Designing a minibinder against acyl carrier protein

The target is acyl carrier protein from Gammaproteobacteria.

Target sequence: MDNVEQQLLSIWQEIIHSAVINPQENLLDQGGNSLHFIKLASMVSKAFNLAVSPADIFTAGTIAALAQTIRQRQQV

Starting binder sequence: SKAEIEAQRKETEDYVGDNPELAQVYLDLTKLELAVVQRLRAASKRRYDAGEAQGEEGDALMAYIITLKKQIDHAKRTIATLERLIEEAKNQ

Folding the sequences together gives this model.
Amino acid sequence: MDNVEQQLLSIWQEIIHSAVINPQENLLDQGGNSLHFIKLASMVSKAFNLAVSPADIFTAGTIAALAQTIRQRQQV
Amino acid sequence: SKAEIEAQRKETEDYVGDNPELAQVYLDLTKLELAVVQRLRAASKRRYDAGEAQGEEGDALMAYIITLKKQIDHAKRTIATLERLIEEAKNQ
């Protein structure tokens, strides 16, 4: 698990108030809803200085996939 | 419960405020969520009704189905609140 994935897990844990997160599990299956995705998009955009939308969260589906999306967008 | 439903309505209203553009984004996302969760529940219920999970696995599957129903109801209430707020904004 890399640094981006660790940061995303920490942010998501805070949003959904869960101590245990499987980064391969679908966010909806973890109890995520649209408001959670909006909050996640905002916090992640700020943390990584990127434009990450709620639609990006929905498309990624998991913390692991979102981490990959972020790593790709960080490339110049 | 009535208290939980009212708290949800207030949370939605407080988040959106007087911003119809934000309300529309939230509405579109919630409709997508609802469609996905409805499909997940239907697939899980088919598995359950077909007897594909038994004993403890069956109990866990039923608990999941119940959780998805609660999420569906919650999403429907969010949609109703947002549609009302958007319509009210048109009448201002």

Every structure here is a computed model of target and binder, and every binding outcome is a prediction rather than a measurement.

What happens when the starting binder, our first working design, takes E to M at position 11 and Q to F at position 71?

Result: The candidate is predicted to bind far worse. Originally, E11 in the binder's first helix rests against target L35, and Q71 in its third helix hydrogen-bonds to the backbone of target G32. The new complex cannot be modelled reliably, and neither substitution can be blamed alone. Both are dropped.

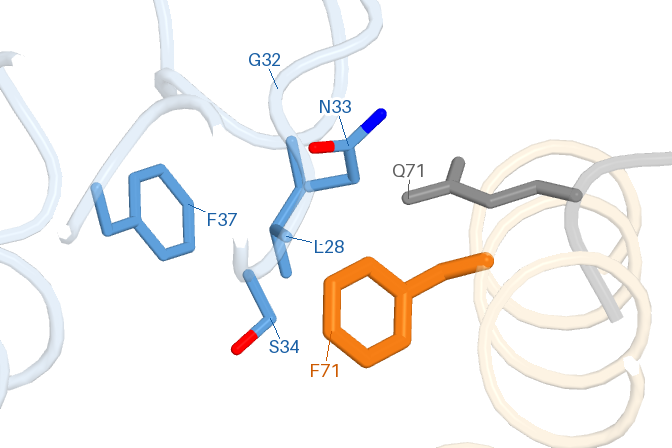
Q to F at position 71 near target L28, G32 and N33, with the old side chain gray, the new one orange and target residues blue. The close-ups each come from a single predicted structure, whose polar contacts are dashed; the description keeps to bonds found in a majority of the models.

How does Y to I at position 26, in the binder's second helix, fare?

Result: The modelled interaction gets much weaker. Binder Y26 lies against target S34, L35 and I38, while the isoleucine version has no dependable placement on the target. A shorter, branched side chain probably cannot cover the same surface as the ring. Y26 stays.

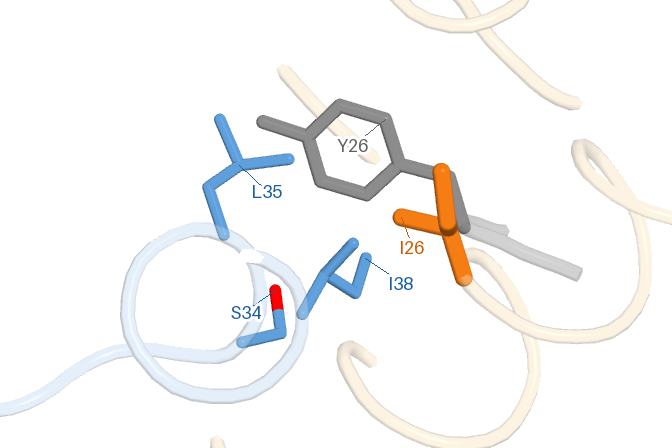
Y to I at position 26, with target S34, L35 and I38.

What does L to E at position 32, also in the second helix, do?

Result: It is predicted to be harmless, with no clear gain. Binder L32 leans on target F58, which glutamate only grazes. Binder L29 now reaches F58 and may compensate. The working design keeps leucine.

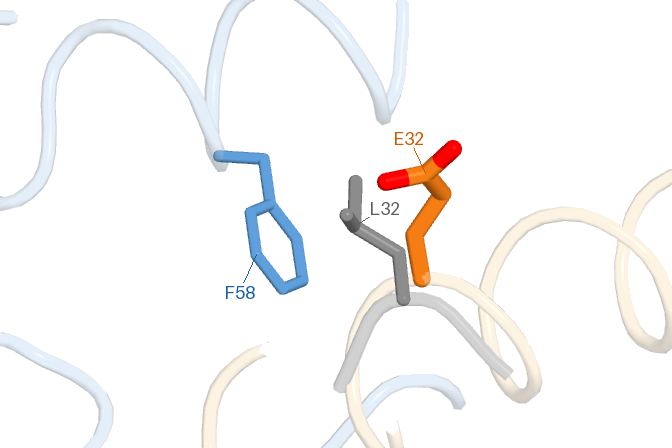
L to E at position 32, beside target F58.

What if E to Y at position 11 accompanies Y to I at position 26?

Result: This is a far poorer predicted binder. Both original residues touch target L35, and no trustworthy arrangement emerges for their replacements. Tyrosine at position 11 evidently does not make up for losing it at position 26, and the pair is set aside.

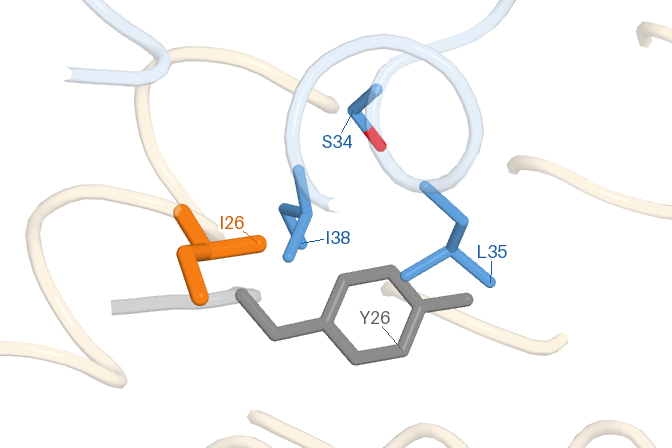
Y to I at position 26, shown against target S34, L35 and I38.

Does T to A at position 30, in the second helix, matter?

Result: The predicted effect is negative, so threonine stays. Either residue hydrogen-bonds to target S34 through its own backbone, so the contacts do not explain the difference.

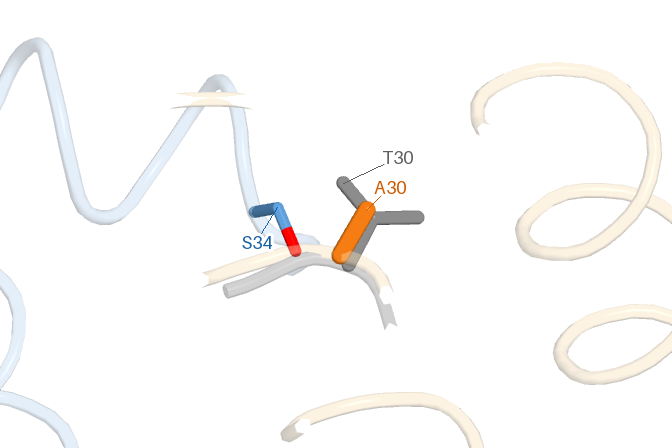
T to A at position 30, next to target S34.

What follows from E to N at position 33, a turn further along?

Result: The substitution is predicted to be very harmful. Binder E33 touches target N33 and hydrogen-bonds to the backbone and side chain of target S34. Asparagine instead meets target L28 and F58, and binder L29 loses its backbone bond to S34. New contacts, including a salt bridge from binder E11 to target K39, do not offset this. Glutamate is kept; its reach and negative charge probably suit the start of the target helix at S34.

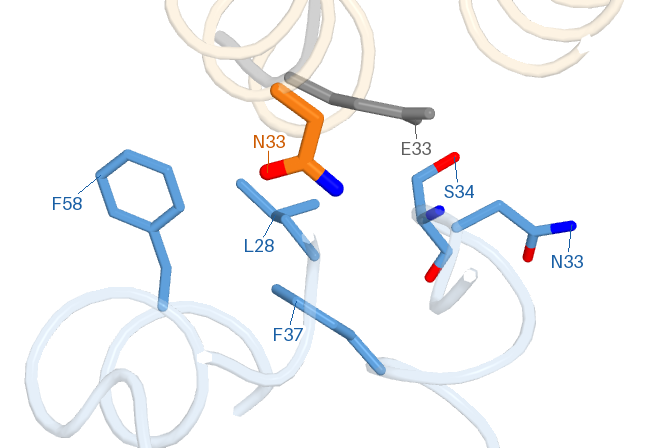
E to N at position 33, among target L28, N33, S34 and F58.

How do L to F at position 29 and L to M at position 32 work together?

Result: The pair is predicted to bind much worse and is dropped. Binder F29 adds target F37 to leucine's contacts with S34, I38 and P54, but loses the backbone bond to S34. Binder M32 meets target A55 in place of F58. In the third helix, binder Y64 and Q71 lose their hydrogen bonds to target D29 and G32. The binder may be shifting, though which substitution drives this is unclear.

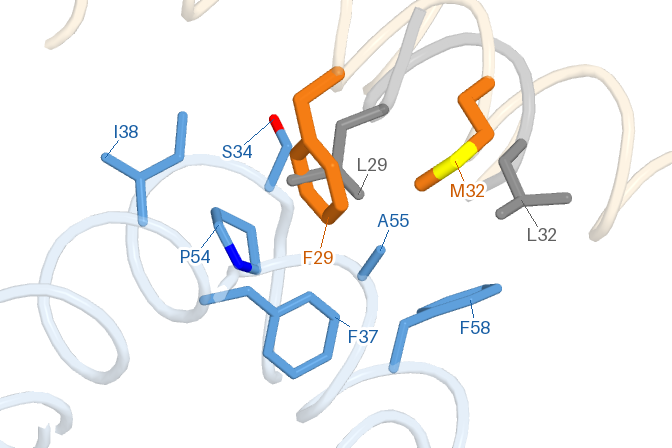
L to F at position 29 and L to M at position 32, with target F37, P54, A55 and F58.

What about Y to R at position 26?

Result: The predicted effect is strongly negative. As with isoleucine, no reliable complex appears. Arginine is long enough, but its charge and flexibility likely suit target L35 and I38 less than tyrosine's flat ring does. The working design is unchanged.

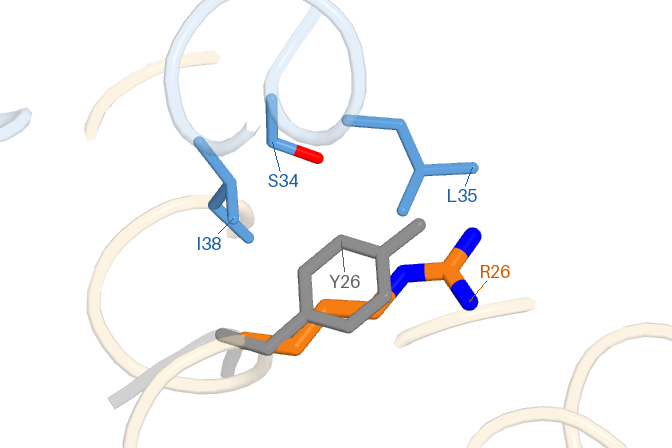
Y to R at position 26, facing target S34, L35 and I38.

What comes of T to H at position 30 with E to M at position 33?

Result: The modelled interaction gets far weaker, and neither is kept. Binder T30 and E33 both hydrogen-bond to target S34, whereas the candidate's placement is uncertain. Methionine cannot reproduce glutamate's polar bonds, a plausible cause, but histidine may contribute too.

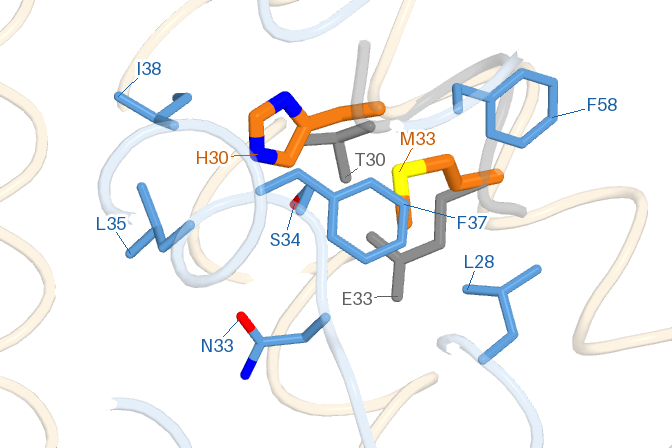
T to H at position 30 and E to M at position 33, around target N33, S34 and L35.

How does the binder respond to Y to F at position 15 with V to A at position 36?

Result: The candidate is predicted to bind better and becomes the working design. In the first helix, F15 retains tyrosine's contacts with target L35 and I38 and adds K39. In the second, A36 gives up valine's contact with target L28 but still touches F58. Binder L29 also gains target F37. Trimming these side chains may let the surfaces settle closer, but neither substitution earns the credit alone.

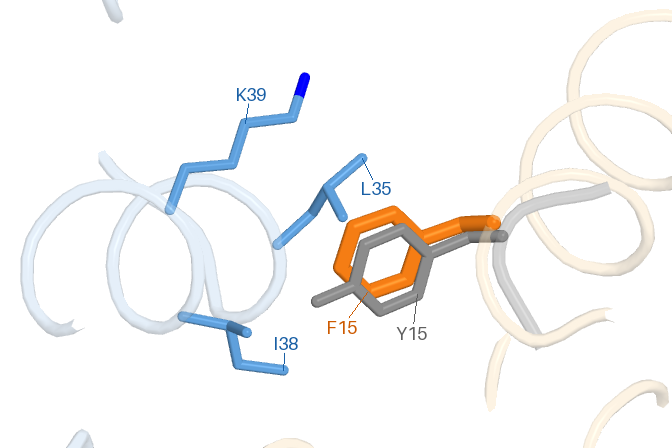
Y to F at position 15, with target L35, I38 and K39.

What does E to S at position 33 do in this working design?

Result: It makes a much poorer predicted binder. Serine only skims the target, losing glutamate's hydrogen bonds to target S34. Binder L29 and T30 lose their backbone bonds to that residue too, although T30 forms a different bond to it. Serine seems too short for the job, and E33 remains.

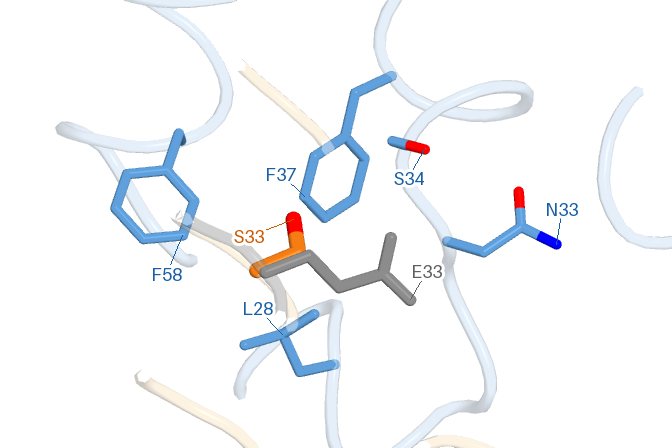
E to S at position 33, near target N33, S34, F37 and F58.

What is the effect of H to W at position 74, in the third helix?

Result: It is predicted to be highly harmful. Tryptophan presses against target N33, which histidine hardly reaches. Meanwhile the backbone bonds from binder L29 and T30 to target S34 give way to a different T30 bond, and binder Q71 releases target G32. The bulky ring may push the binder out of position. H74 is retained.

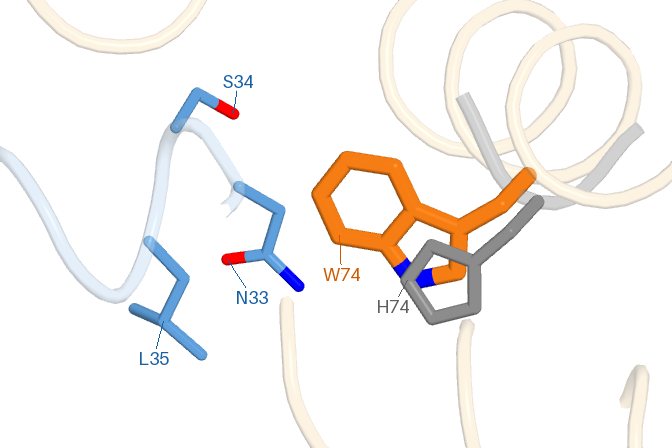
H to W at position 74, beside target N33, S34 and L35.

What if L to F at position 29 is paired with E to H at position 33?

Result: The candidate is predicted to bind far worse and is set aside. Binder F29 keeps leucine's contacts. Binder H33 touches target N33, S34 and F37, but trades glutamate's hydrogen bonds to S34 for bonding to the target G32 backbone. Binder L32 loses target F58, and Q71 loses G32. Glutamate's removal is a likely cause, though phenylalanine cannot be cleared.

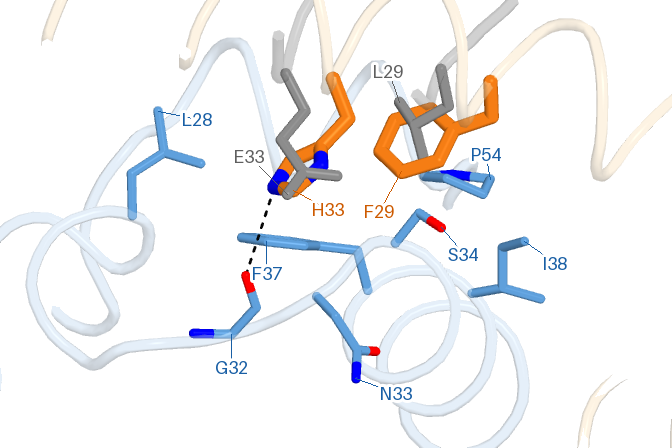
L to F at position 29 and E to H at position 33, with target G32, S34, F37 and I38.

How do F to Y at position 15 and Q to G at position 71 fare?

Result: Their predicted effect is strongly negative, so both are dropped. Binder Y15 keeps target L35 and I38 but loses K39, and binder L29 loses target F37. Glycine makes no lasting contact where glutamine bonded to target G32, and it may loosen the third helix. The two effects cannot be separated here.

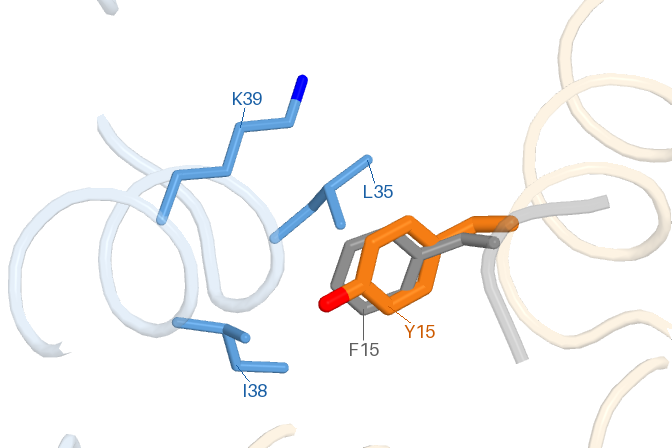
F to Y at position 15, against target L35, I38 and K39.

What happens with L to K at position 40, in the second helix?

Result: The modelled interaction gets stronger, and K40 joins the working design. Leucine has no consistent target contact, whereas lysine lies along target L28 and forms a salt bridge with D29. Its hydrocarbon stem and positive tip appear well matched to these hydrophobic and acidic neighbours. Binder Q71 also switches its hydrogen bond from the backbone of target G32 to that of L28.

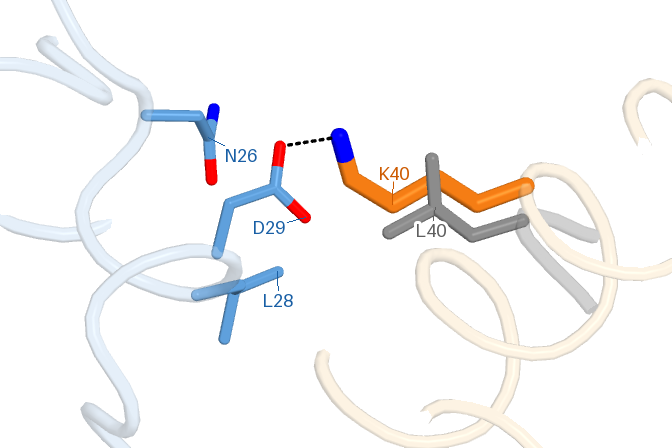
L to K at position 40, near target N26, L28 and D29.

Does Q to Y at position 71 change anything?

Result: The predicted effect is neutral. Tyrosine rests on target G31 instead of bonding to the target L28 backbone, apparently an even trade. The working design keeps glutamine.

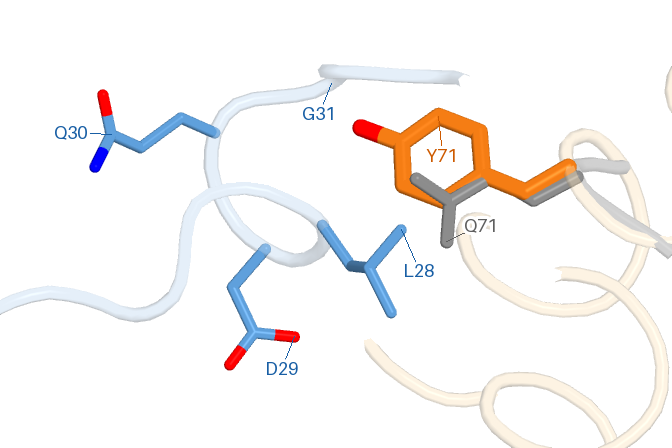
Q to Y at position 71, with target L28, D29, Q30 and G31.

The best design overall carries Y to F at position 15, V to A at position 36 and L to K at position 40. It is predicted to bind far better than the start, and its interface is modelled with confidence.

Final binder sequence: SKAEIEAQRKETEDFVGDNPELAQVYLDLTKLELAAVQRKRAASKRRYDAGEAQGEEGDALMAYIITLKKQIDHAKRTIATLERLIEEAKNQ

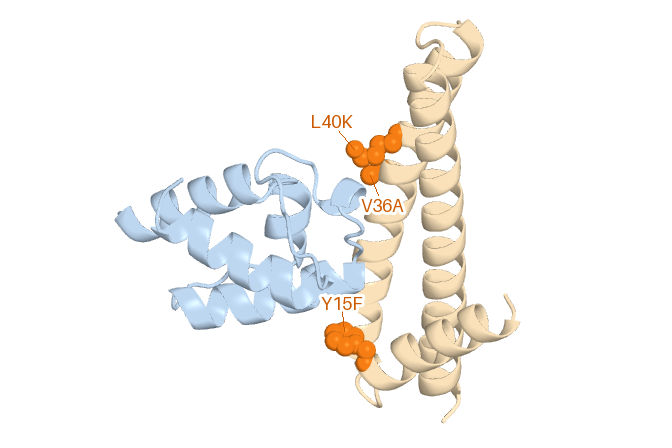
The whole final complex, with the target pale blue, the binder pale orange and side chains that differ from the start as orange spheres.

The predictions favor a binder centred on target S34, with glutamate at binder position 33 and the backbones of L29 and T30 supplying hydrogen bonds. They favor aromatic cover for target L35 and I38, from tyrosine at binder position 26 and phenylalanine at 15, the latter introduced together with a small alanine at 36 beside target F58. Lysine at binder position 40 suits target L28 and D29, where binder Y64 also bonds to D29. Positions 32 and 71 allow some latitude, accepting glutamate and tyrosine respectively.

The predictions argue against replacing binder Y26 or E33, trimming T30 to alanine, or placing tryptophan at 74. Phenylalanine at 29 and phenylalanine or glycine at 71 are suspect, though tested only alongside other substitutions. In these models, added packing does not pay when it costs the hydrogen bonds around target S34.